Minibinder design against a bacterial methylated-DNA--[protein]-cysteine S-methyltransferase

The binder covered a largely polar surface of this bacterial methylated-DNA--[protein]-cysteine S-methyltransferase: a helix end and its adjoining loop, a neighbouring stretch bearing valine, serine and phenylalanine, and a basic patch beyond. All structures and binding effects described here were computed, and none was measured.

Target sequence: MIYYTGFENKTFGKIFLAKTEKGLCIVTLRQTLENFIQHLQQRFDLEITQNDQQLAPIVQQLNEYFKRRRKEFQIVIDWDCIVSSFDRKVLQKLVHVPFGQRISYQGLAQLVGKPKAARAVGNALGRNPMPIIIPCHRVVRKDGGIGGYSAGIEIKCKLLELESYQSTS

Starting binder: MSEESKEVMKEVERRVKEFLEEMEKEEDRRKAFRKLREFFKKLFEEFEDRLDDDQYDEFMRIYEKSLKRIYNYFQRRKR

The 79-residue binder met the target with its second and third helices. Each step mutated the template, meaning the best design so far, and was compared with it. Mutations are always in the binder, and target residues are marked as such.

Step 1. Arg29 to Pro with Tyr71 to Arg underperformed the template in silico. Proline lost the hydrogen bond from Arg29 to the backbone of target Gln41, and may also have strained helix 2. Tyr71 had lain against target Gln38, Gln41 and Gln42, hydrogen bonding to Gln41, whereas arginine reached only Gln42.

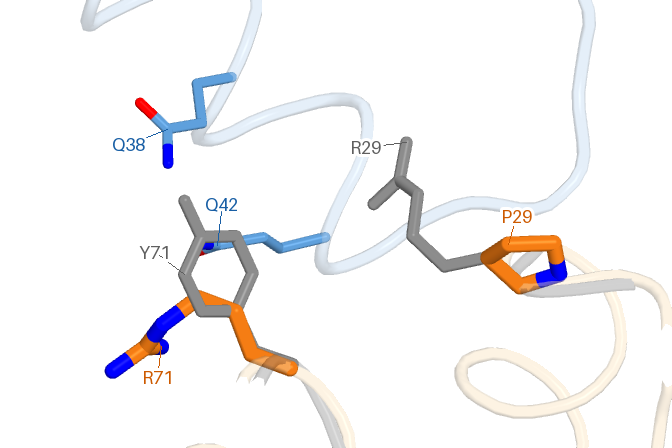
Tyr71 to Arg and Arg29 to Pro near target Gln38 and Gln42, with the old binder laid onto the new pose (old side chains gray, new ones orange, target residues blue). Dashes in these pictures mark polar contacts in a single prediction; a bond that most other predictions lack is treated as absent in the text.

Step 2. Lys68 to Tyr and Tyr71 to Leu underperformed badly in silico, and the binder could not be placed with confidence. Lys68 had only grazed target Gln42. Losing the Tyr71 ring from the target's glutamines may have mattered, but there were no reliable new contacts to judge by.

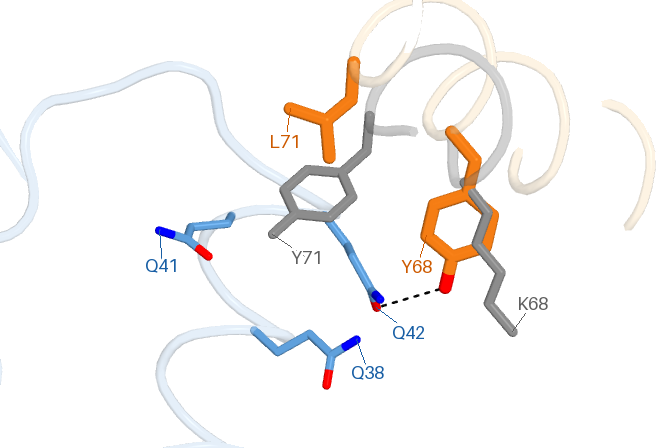
Tyr71 to Leu and Lys68 to Tyr, with target Gln38, Gln41 and Gln42.

Step 3. With Arg30 to His and Glu48 to Trp, the design underperformed in silico. Histidine touched target Asp45 and bonded to its backbone, but lost the salt bridge to target Glu47. Tryptophan rested against target Ser85, Phe86 and Lys114, giving up the glutamate's hydrogen bonds to Ser85 and the Phe86 backbone. Added bulk apparently did not repay the lost polar pairings.

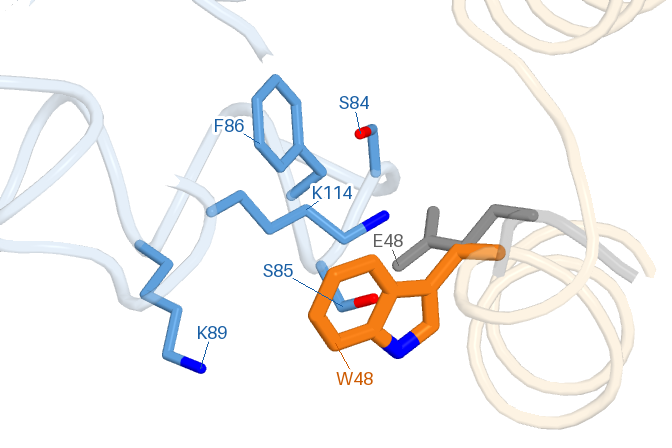
Glu48 to Trp, with target Ser84, Ser85, Phe86, Lys89 and Lys114.

Step 4. Arg34 to Glu plus Phe40 to Leu heavily underperformed in silico, leaving no dependable pose. The original residues had only brushed target Asp45 and Val83, respectively. Glutamate could have been repelled by Asp45, or the smaller leucine could have loosened the binder's core.

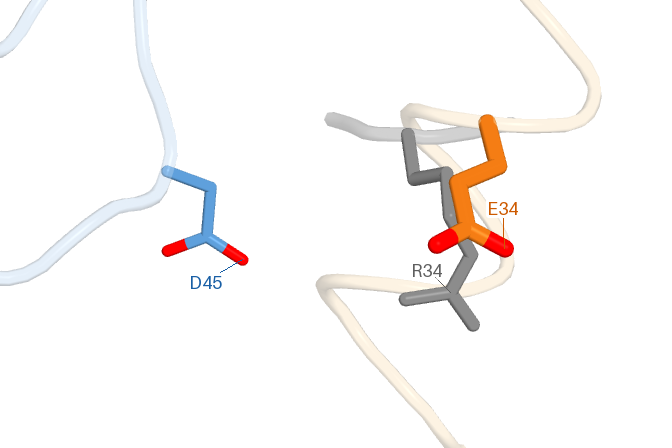
Arg34 to Glu, with target Asp45.

Step 5. Arg30 to Lys, Asp57 to Thr and Tyr71 to Ser together underperformed in silico. Lysine stayed against target Asp45 but missed Glu47. Threonine kept a hydrogen bond to target Asn123 without the salt bridge to Arg127. Serine, much shorter than tyrosine, scarcely reached target Gln42. Any of these losses could have contributed.

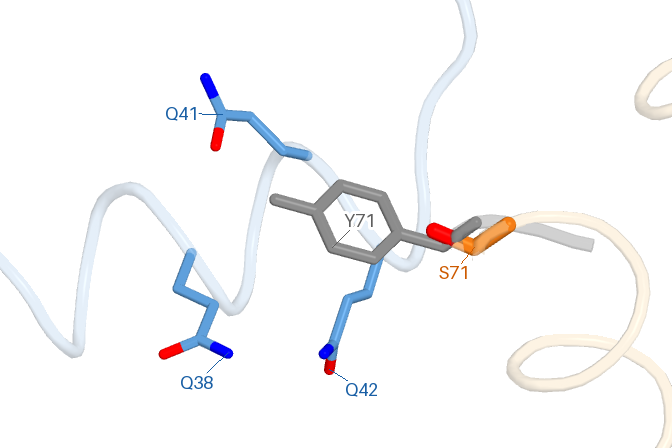
Tyr71 to Ser, with target Gln38, Gln41 and Gln42.

Step 6. Phe33 to Leu and Arg79 to Gln outperformed the template in silico, and both were carried forward. Phe33 had touched target Gln42 and Asp45, while leucine also nestled against target Arg43 and Phe44. Binder Arg29 and Arg34 gained packing nearby. Position 79 made no lasting contact either way, so a closer fit of the branched leucine was the likelier explanation.

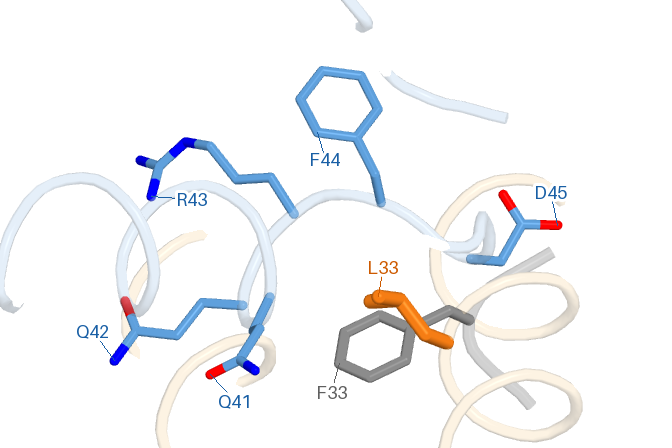
Phe33 to Leu, with target Gln41, Gln42, Arg43, Phe44 and Asp45.

Step 7. Arg37 to Lys with Leu67 to Ala underperformed the new template by a wide margin in silico. Lysine kept the hydrogen bond to the backbone of target Arg43 and added a salt bridge to target Asp45. Alanine lost leucine's packing against Arg43, and binder Glu64 lost its salt bridge to that residue. These mixed changes did not clearly explain so large a drop.

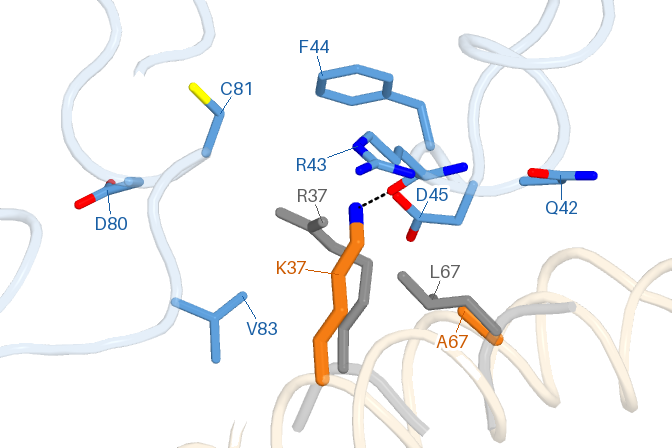
Arg37 to Lys and Leu67 to Ala, with target Gln42 to Asp45, Asp80, Cys81 and Val83.

Step 8. The pairing of Asp57 to Phe and Leu67 to Glu strongly underperformed in silico. Phenylalanine leaned on target Asn123 but could form neither aspartate's hydrogen bond to it nor the salt bridge to Arg127. Glu67 lay against target Arg43 without pairing with its charge, and the bridge from binder Glu64 disappeared. A large ring may have suited this polar patch poorly.

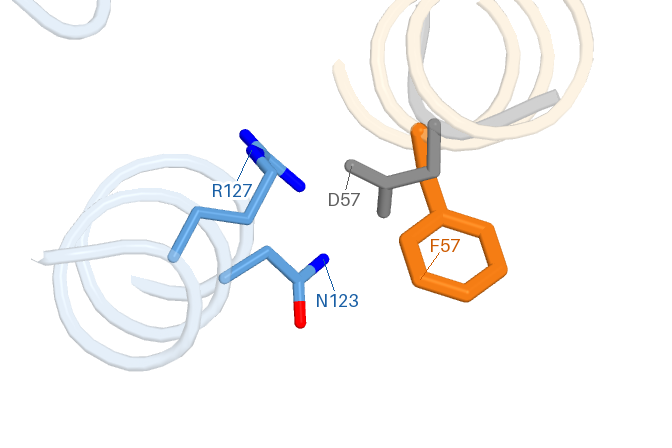
Asp57 to Phe, with target Asn123 and Arg127.

Step 9. Phe44 to Thr, Asp57 to Gly and Ile62 to Leu roughly matched the template in silico and were not kept. Threonine traded packing against target Val83 for hydrogen bonds to the backbone of Val83 and Ser85. Glycine abandoned target Asn123 and Arg127, and position 62 stayed off the interface. Either the Asp57 contacts were dispensable or gains elsewhere offset them.

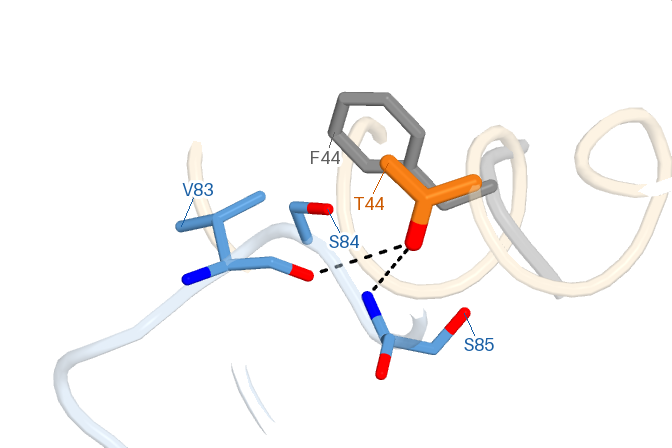
Binder Phe44 to Thr, with target Val83, Ser84 and Ser85.

Step 10. Arg29 to Gly combined with Leu33 to Gly underperformed in silico. Neither glycine held any contact, so Arg29's hold on target Gln41 and leucine's fit along target Gln42 to Asp45 were both lost. Glycine's flexibility could also have destabilized helix 2.

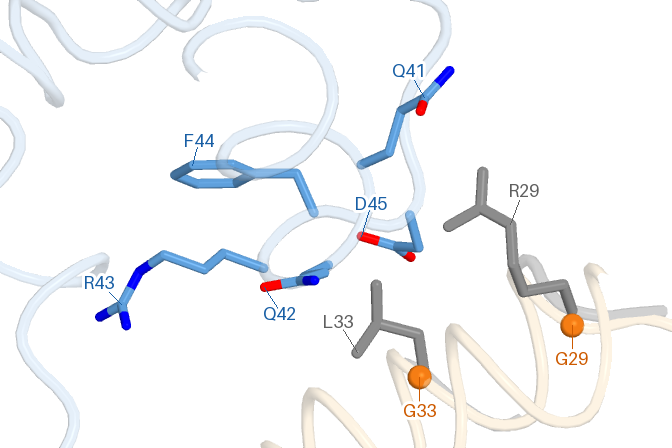
Leu33 to Gly and Arg29 to Gly, with target Gln41 to Asp45.

Step 11. A design carrying Leu33 to Trp, Arg37 to Ala and Asp57 to Ser underperformed severely in silico, with no trustworthy placement on the target. Tryptophan may have been too large for leucine's niche, and alanine could not supply Arg37's hydrogen bond to the backbone of target Arg43. Serine also removed the charge facing target Arg127.

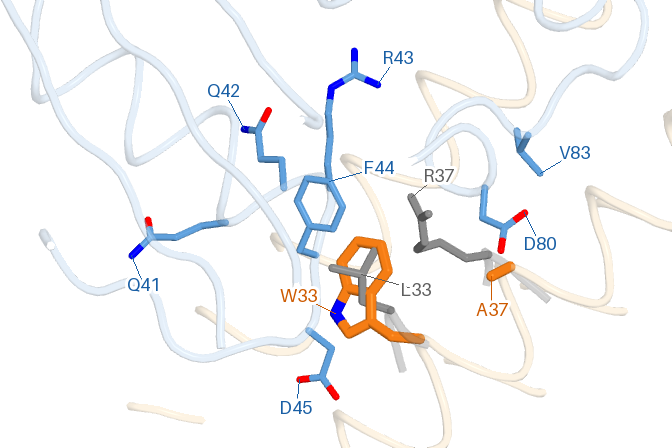
Leu33 to Trp and Arg37 to Ala, with target Gln41 to Asp45, Asp80 and Val83.

Step 12. Glu48 to Pro, Tyr56 to Leu and Leu67 to Lys greatly underperformed in silico. Proline exchanged hydrogen bonds with target Ser85 and Phe86 for a backbone bond to Lys114. Leu56 still touched target Phe86, and now Lys114 and Ala120, but lacked the hydroxyl that had bonded to Ser84 and Asp87. Lys67 lost contact with target Arg43, plausibly through charge repulsion.

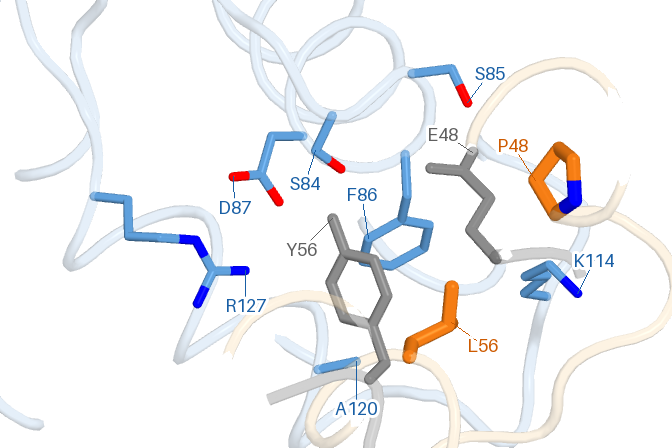
Tyr56 to Leu and Glu48 to Pro, with target Ser84 to Asp87, Lys114, Ala120 and Arg127.

Step 13. Leu33 to Tyr alongside Phe44 to Leu underperformed in silico. Tyrosine gained a hydrogen bond to the backbone of target Gln41 but, like the earlier phenylalanine, missed target Arg43 and Phe44. Binder Leu44 retained target Ser84 and lost Val83. The salt bridge from binder Asp49 to target Lys114 also went.

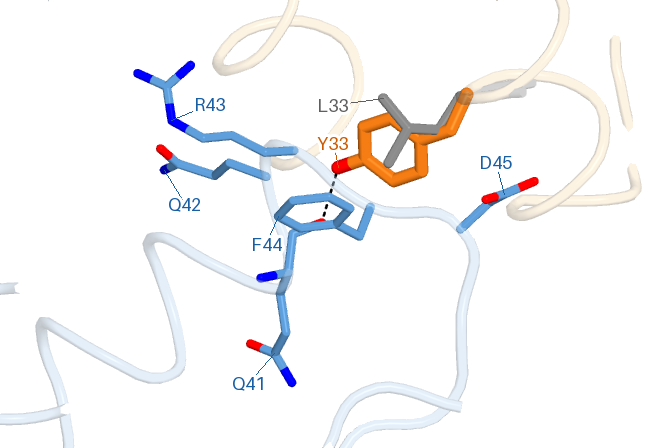
Leu33 to Tyr, with target Gln41 to Asp45.

Step 14. Asp53 to Pro, Asp57 to Gly and Leu67 to Ala outperformed the template in silico, and all three were retained. Position 53 shifted from target Ala120 to Ala117, a small nonpolar partner suited to proline. Gly57 and Ala67 only skimmed target Arg127 and Gln42, while binder Lys41 gained contacts with target Asp80 and Val83. Smaller side chains may have let the binder settle differently, though no single mutation could be credited. The result also shifted suspicion in step 7 toward Lys37.

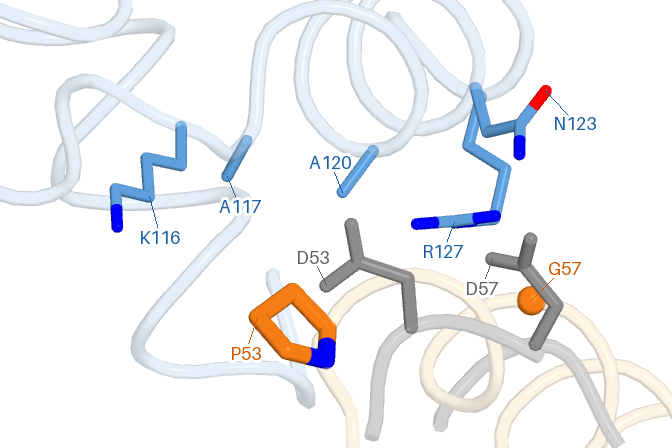
Asp53 to Pro and Asp57 to Gly, with target Lys116, Ala117, Ala120, Asn123 and Arg127.

Step 15. Adding Glu7 to Arg and Lys68 to Asp outperformed that template in silico, and both were kept. Position 7, in helix 1, had no lasting target contact before or after. Where lysine had just brushed target Gln42, aspartate formed a salt bridge with target Arg43. That pairing probably drove the gain, despite binder Tyr71 losing its hydrogen bond to target Gln41.

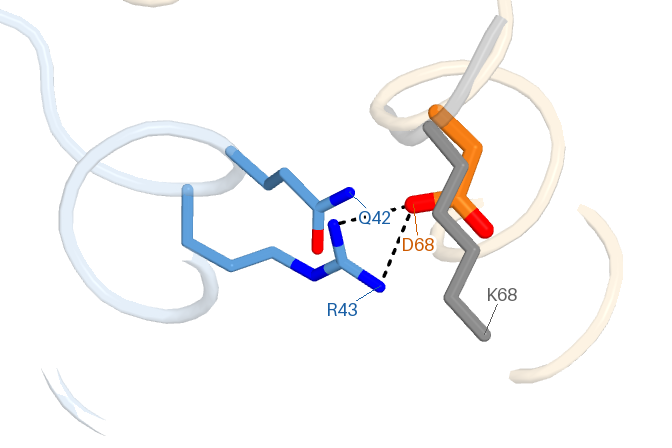
Lys68 to Asp, with target Gln42 and Arg43.

Step 16. Pro53 to Gly with Glu64 to Arg underperformed sharply in silico. Glycine gave up the packing against target Ala117. Glu64 had sat in light contact with target Arg43 and Arg127, and arginine placed a positive charge close to Arg43. Repulsion was a likely cost, possibly alongside greater flexibility at position 53.

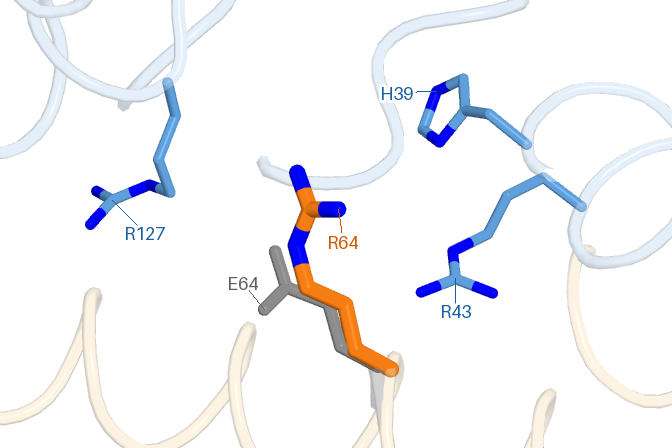
Glu64 to Arg, with target His39, Arg43 and Arg127.

Step 17. Leu33 to Phe and Asp49 to Ser underperformed in silico. Leucine had by now only lightly touched target Gln41 to Phe44, and phenylalanine packed against Gln42 alone. Serine lost a faint contact with target Lys114. These small changes explained little, although the outcome agreed with the preference for leucine suggested by step 6.

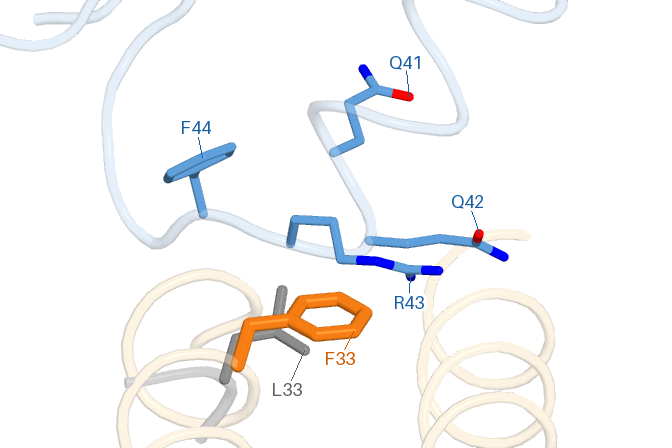
Leu33 to Phe, with target Gln41, Gln42, Arg43 and Phe44.

The best design came from step 15. It far outperformed the starting binder in silico, with a confidently predicted interface, and carried Arg7, Leu33, Pro53, Gly57, Ala67, Asp68 and Gln79.

Final binder: MSEESKRVMKEVERRVKEFLEEMEKEEDRRKALRKLREFFKKLFEEFEDRLDPDQYGEFMRIYEKSADRIYNYFQRRKQ

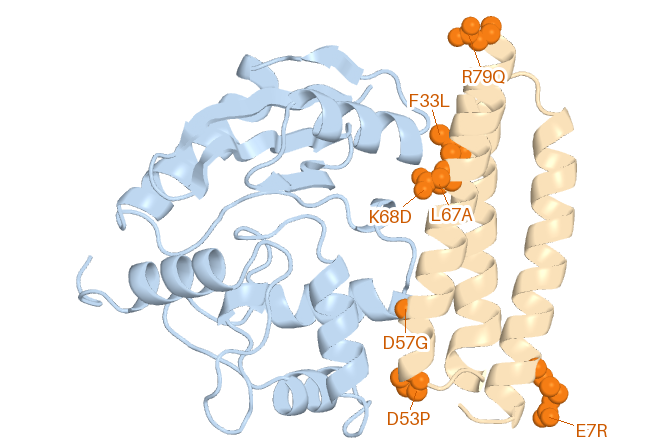
The whole final complex, with the target pale blue, the binder pale orange and side chains that differ from the start as orange spheres.

The predictions favored matching charge to each part of this target, although every step combined mutations, so individual preferences remained inferences. On helix 2, that meant arginines at binder positions 30, 34 and 37 facing target Asp45 and Glu47, with Arg29 bonding to the backbone of target Gln41 and leucine at 33. Binder Glu48 supplied a partner for target Ser85 and Lys89. On helix 3, acidic residues at 64 and 68 suited the surroundings of target Arg43.

In the middle of the modelled interface, binder Lys41, Phe44, Tyr56, Met60 and Tyr63 covered target Val83 to Phe86. At the edges, the favored design had Tyr71 against the target's glutamines and Pro53 against target Ala117, while positions 57 and 67 tolerated very small residues. The predictions argued against positive charge at 64 or 67 near target Arg43, an acid at 34 near target Asp45, aromatic rings at 33, 48 or 57, and removing the side chains that met the target's Gln41 to Glu47 stretch from positions 29, 30, 33, 37 and 71.